Client: What is the target, and where does the binder sit?

Consultant: It is peptide deformylase from Alkalispirochaeta, an enzyme that removes the formyl group from newly made proteins. The site runs from the helix bearing A27, Q35 and V38 to a pocket bordered by I43, G87 and H130. Every structure and binding outcome here is computed, with nothing measured.

Client: The target sequence is: MISLVYHPDERLVTPAEPLAEITAATAELATAMVQTMVRANGIGLAGPQVGRMERLFVVGLPDEPPRVFINPRITARSPDEEKYEEGCLSIPGVYANVLRPRAIAIDAWDAQGNPFSLEAEGLLARVILHEYDHLEGVLFVDYLPQRRRDRLLRSYRKPESSEV

The starting binder, an 83-residue miniprotein, is: MEYLVLINGEERRIFKSEKEVDEFLKDFFEKEMERVKREIKRPKDYGGVVVGIFRIDEEGKLIFLRIERRSLNPYTEDGRINF

Folding the sequences together gives this model.
Amino acid sequence: MISLVYHPDERLVTPAEPLAEITAATAELATAMVQTMVRANGIGLAGPQVGRMERLFVVGLPDEPPRVFINPRITARSPDEEKYEEGCLSIPGVYANVLRPRAIAIDAWDAQGNPFSLEAEGLLARVILHEYDHLEGVLFVDYLPQRRRDRLLRSYRKPESSEV
Amino acid sequence: MEYLVLINGEERRIFKSEKEVDEFLKDFFEKEMERVKREIKRPKDYGGVVVGIFRIDEEGKLIFLRIERRSLNPYTEDGRINF
Repeated sequence: MISLVYHPDERLVTPAEPLAEITAATAELATAMVQTMVRANGIGLAGPQVGRMERLFVVGLPDEPPRVFINPRITARSPDEEKYEEGCLSIPGVYANVLRPRAIAIDAWDAQGNPFSLEAEGLLARVILHEYDHLEGVLFVDYLPQRRRDRLLRSYRKPESSEV
Repeated sequence: MEYLVLINGEERRIFKSEKEVDEFLKDFFEKEMERVKREIKRPKDYGGVVVGIFRIDEEGKLIFLRIERRSLNPYTEDGRINF
């Protein structure tokens, strides 16, 4: 099982690189990422969060098949936005409201190497945007005013081991 | 034509048909959920199970088909969500 990367690890604030090729190894990685996500009770997980600086992430909404997004590109964002409380597997115990578009459009490749387009709204749109940010080296706490982020993170302690 | 079933990123099983894969998975998940019912006291104590399914072509190349999973509750004990 692949271990989680925890804040303040540099990989979480470093943009990931596009994959030049989608192979069986890519799909094996995605499967392992879904396992880490499920074991940690999360609904999304991005490559940087497992130390893979590649542009891919997985999403697993309750009672839905897992989704794999490779080399994603957000093509549209609704002007309508909503605040919602977010947490991150890489910053355990930290939660904050984040304002995000209610709907998006995204192009990506799946784990079979096939391109696809998706329109998403609500929780699906939000988790996609959260994971997409990880590929850009952006954490959800980065949306907070600096004083609020610093206060929130002052009590945060990086886990001593990769427990999930 | 053969099929690879990768269980929790560790155990590898090979089958000769998709029917055999489906039969294996049905039995595997039934047994897993019976174990969970018997042994898991709180949803957070269950780490889930994830299975990757591939087809192996005549050249030995893996072709990804799908991911299946069983899990209990993706929410924290206080109803929050880790994205």

The first step mutates the binder with R12N+V50N. What happens?

Consultant: It is predicted to bind far more weakly. In the baseline, our best design so far, R12 forms a salt bridge with the target's E28, and V50 rests against its V34, Q35 and V38. The variant has no reliable pose, but removing a charge and putting a polar amide on a greasy patch could both hurt.

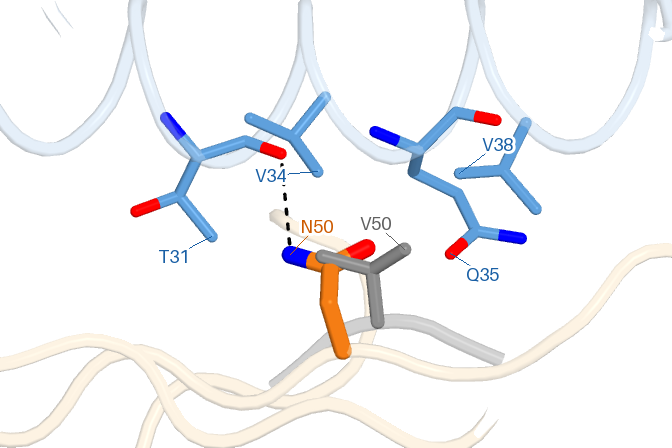
V50N near the target's V34, Q35 and V38, with the old side chain gray, the new one orange and target residues blue. Dashes in these pictures mark polar contacts in a single prediction; the discussion ignores those that don't recur across predictions.

Client: How about F54R+R80V+F83K?

Consultant: The calculation strongly disfavors it and cannot place it with confidence. The baseline's F54 touches the target's A27 and E28, R80 pairs with its E85, and F83 nestles among its I43, Y84, L123, V127 and H130. Burying lysine there is probably costly, though the mutations cannot be judged separately.

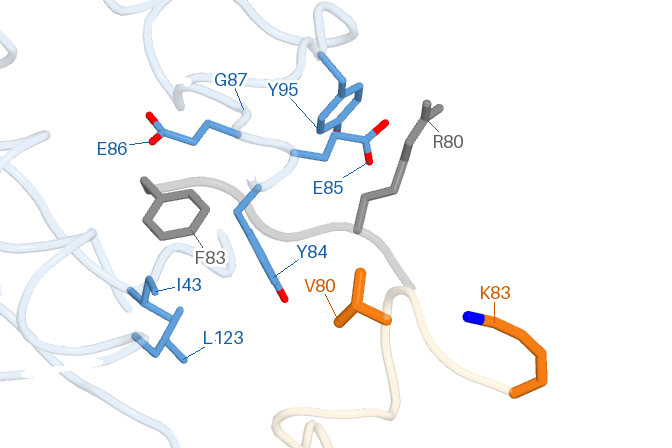
F83K and R80V laid onto the earlier pose, near the target's I43, Y84, E85 and Y95.

Client: And F64P+R69Y+N82I?

Consultant: Predicted binding is weaker. Proline, which has no backbone NH, keeps F64's packing but loses its backbone hydrogen bond to the target's Q112. Y69 still bonds to the target backbone at L61 and E64, while trading contact with G60 for P65. I82 gives up N82's hydrogen bond to the target's C88 backbone. The lost bonds may outweigh new packing between binder I81 and target L123.

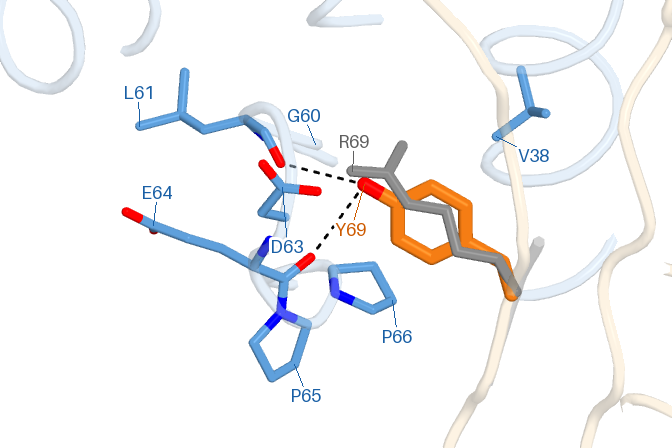
R69Y beside the target's V38, L61, E64 and P66.

Client: What does G52N+R80V+F83T do?

Consultant: It is heavily disfavored, with no dependable pose. Binder G52 lies close to the target's T31, where a side chain might crowd the helix. Valine cannot keep R80's salt bridge, and threonine would fill little of the space F83 occupies.

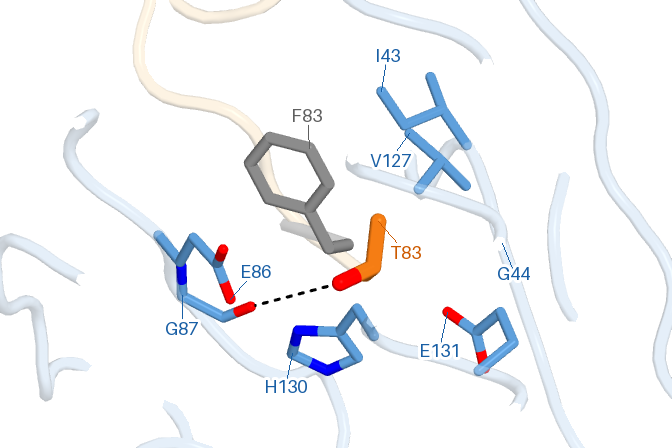
F83T among the target's I43, G87, V127 and H130.

Client: What about G52N+Y75G+I81V?

Consultant: The prediction is much weaker binding, and the placement is uncertain. Besides possible crowding at binder position 52, it removes the Y75 ring from the target's P62 and shortens I81, which leans on the target's I43 and Y84. Less nonpolar contact may contribute.

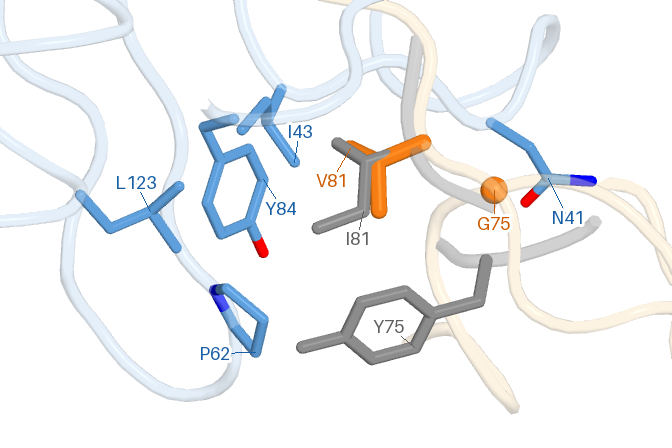
I81V and Y75G with the target's I43, P62 and Y84.

Client: How does F54P+F83V fare?

Consultant: The calculation disfavors it by a wide margin and settles on no pose. Proline could disrupt the binder strand carrying F54, and valine, though hydrophobic, is much smaller than the F83 ring.

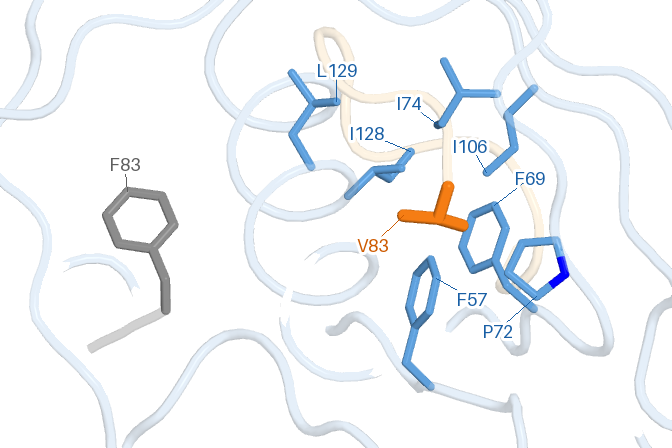
F83V laid onto the earlier pose, with the target's F57, F69, I128 and L129.

Client: And K44M+F64Y?

Consultant: This one is predicted to bind more weakly. Binder residue 44 only grazes the target's N41, before and after. Y64 retains packing on the target's A27, A111 and Q112 but loses the backbone hydrogen bond to Q112, so the added hydroxyl may nudge the strand out of position.

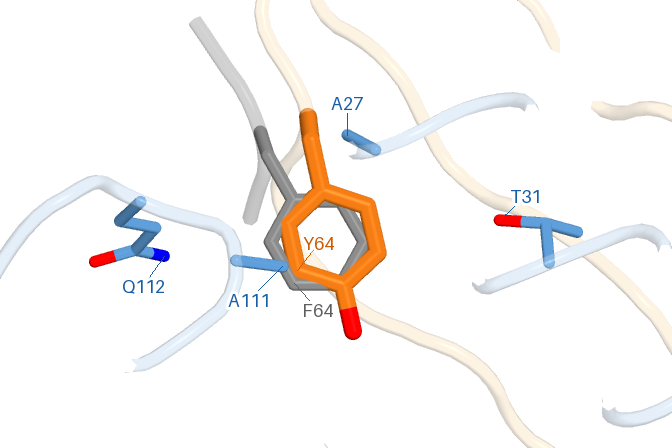
F64Y beside the target's A27, A111 and Q112.

Client: What comes of R12F+V50T+F64P?

Consultant: Much weaker binding is expected, and no convincing complex emerges. Phenylalanine cannot replace R12's salt bridge to the target's E28, threonine brings a hydroxyl to its V34 and V38 patch, and proline again threatens the bond to its Q112.

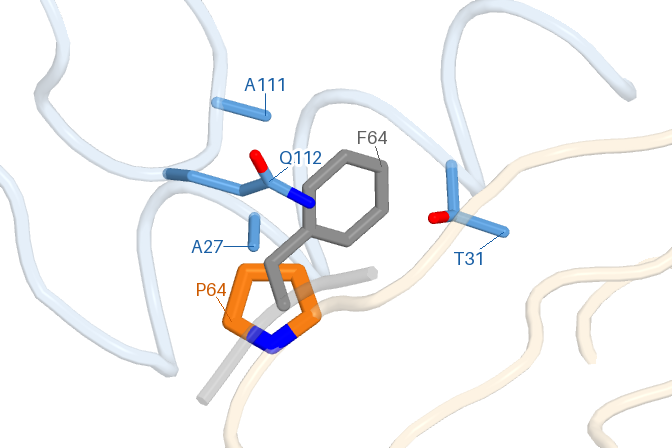
F64P near the target's A27, T31 and Q112.

Client: What about L6V+V50I+R69Y?

Consultant: It is disfavored. V6 loses L6's faint touch on the target's E28. I50, although larger than valine, loses the target's V38 and the backbone bond to Q35, while Y69 again swaps the target's G60 for P65. Binder F64 also loses its bond to target Q112, and binder I67 leaves target V34, suggesting a poorer fit across the sheet.

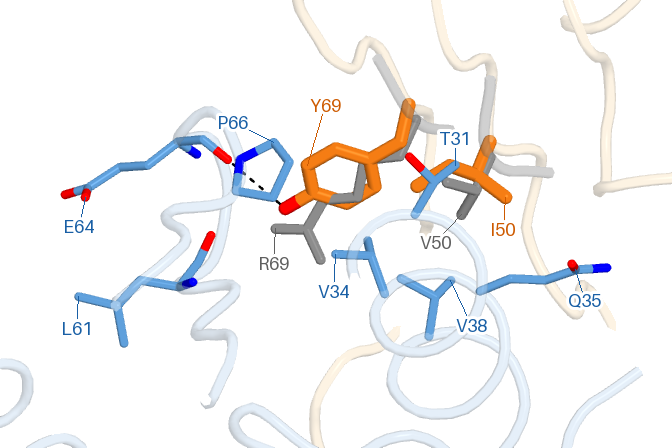
R69Y and V50I with the target's V34, Q35, V38 and P66.

Client: And G9Q+F64L?

Consultant: The calculation favors it, so it becomes the baseline. G9 had no lasting contact, whereas Q9 reaches the target's A32 and Q35. L64 keeps the target's A27 and the backbone bond to Q112, but sheds packing on A111 and Q112. Binder R69 also slips off target G60. Glutamine's extra reach may be the benefit, but this step does not isolate it.

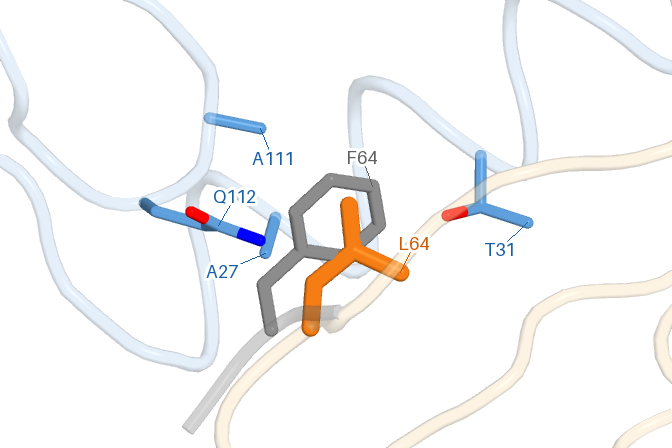
F64L beside the target's A27, A111 and Q112.

Client: From there, what does L64R+N82T do?

Consultant: Predicted binding falls sharply, leaving no trustworthy pose. Arginine brings charge to where L64 meets the target's small, nonpolar A27. Threonine is shorter than N82 and may miss its hydrogen bond to the target's C88 backbone.

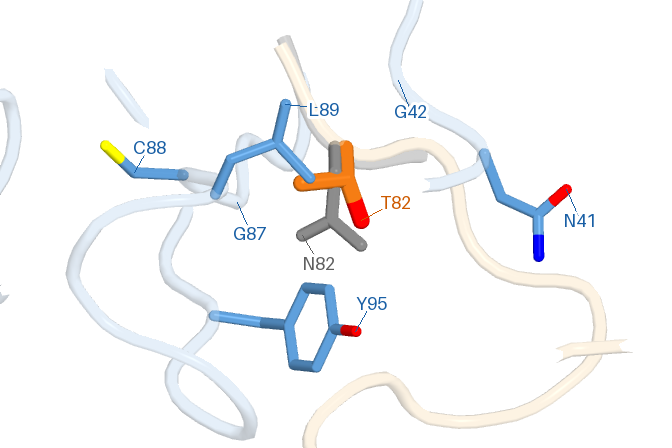
N82T near the target's G87, C88 and L89.

Client: How about Q9I+G48L+R69Y?

Consultant: It is strongly disfavored, and its pose is unresolved. Isoleucine replaces the glutamine lying on the target's A32 and Q35, and leucine adds bulk where G48 skims its V38. R69Y has now appeared in several losing steps, though never alone.

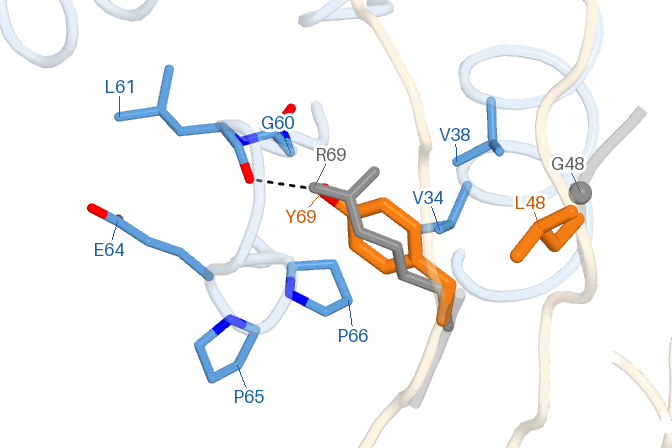
R69Y and G48L with the target's V38, L61, E64 and P66.

Client: And I67S+R80E?

Consultant: It is predicted to bind far more weakly, without a credible placement. Serine would strip away I67's cover of the target's T31, V34 and P66. Glutamate would turn R80's attraction to the target's E85 into likely repulsion.

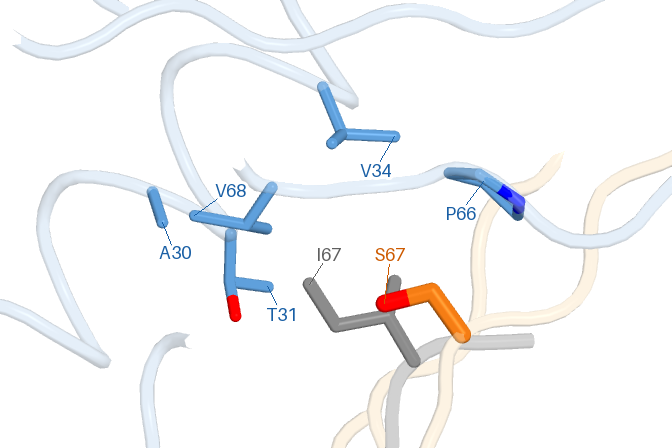
I67S facing the target's T31, V34 and P66.

Client: What happens with F54V+R70L?

Consultant: Tighter binding is predicted, and both mutations carry forward. F54 lay against the target's E28, while V54 merely brushes its T31. Binder residue 70 has no stable target contact either way. Binder L6 gains a backbone bond to target Q35 as N8 loses one, and Q9 reaches the target's M1 and I2. Meanwhile V50 leaves the target's V34, and L64 its A27. These exchanges do not clearly explain the gain.

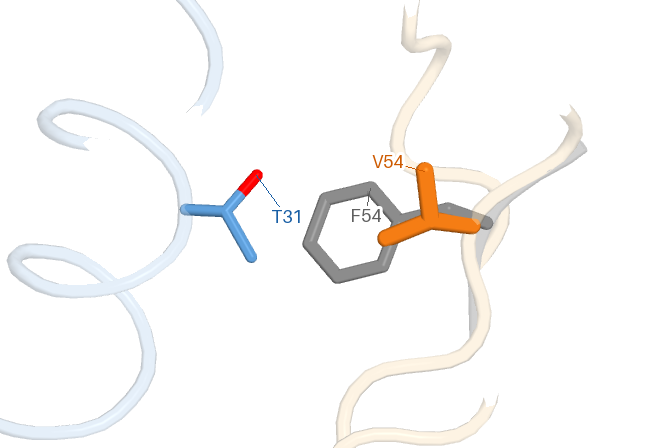
F54V near the target's T31, with the old binder laid onto the new pose.

Client: And N8D+V54F+N73S?

Consultant: This is favored and becomes the baseline. D8 makes a backbone hydrogen bond to the target's Q35, which N8 only grazed, and the restored F54 meets its E28 again. S73 loses N73's backbone bond to the target's N41. The pose shifts: V50 regains the target's V34, and L64 its A27 and the Q112 bond, while the previous step's new L6 and Q9 contacts disappear. The reseating may help, but no single mutation can be credited.

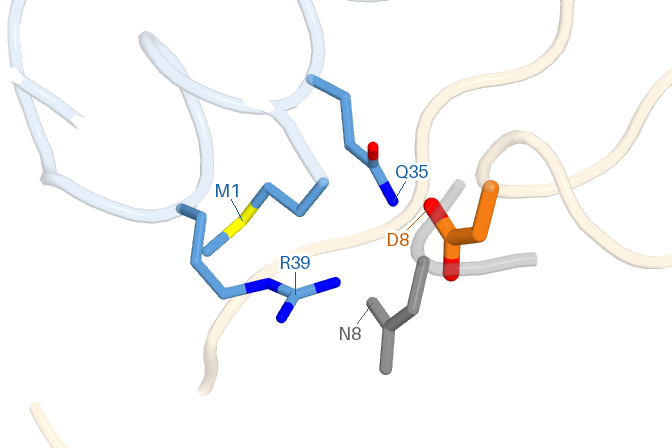
N8D near the target's M1, Q35 and R39.

Client: Which design is best overall?

Consultant: That last one, carrying N8D+G9Q+F64L+R70L+N73S relative to the start. It is predicted to bind far more tightly than the starting design, with a confidently modelled interface.

Its sequence is: MEYLVLIDQEERRIFKSEKEVDEFLKDFFEKEMERVKREIKRPKDYGGVVVGIFRIDEEGKLILLRIERLSLSPYTEDGRINF

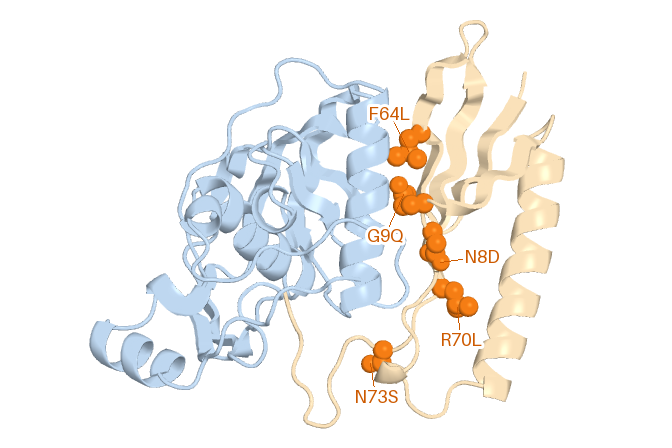
The final complex, with the target pale blue, the binder pale orange and side chains that differ from the start as orange spheres.

Client: So what does this target want from a binder?

Consultant: The predictions favor keeping the binder's tail intact. F83 supplies a large aromatic ring for the pocket, N82 a small amide for the target's C88 backbone, I81 nonpolar contact with its I43, and R80 a positive charge for its E85. Binder residues 81 to 83 also pair their backbone with the target's I43 and G87.

Along the target's helix, they favor nonpolar V50, L64 and I67 on the binder, with D8 and Q9 near the target's Q35. Binder R69 suits the backbone of the target's G60 to E64 loop. Position 54 is more tolerant, since phenylalanine and valine both appear in favored designs.

The predictions argue against small or charged replacements for F83, polar residues at 50 and 67, loss of the charge at 80, proline in the contacting strands, tyrosine at 64 or 69, and added bulk at G48 or G52. All of these come from combined mutations, so each warning is an inference.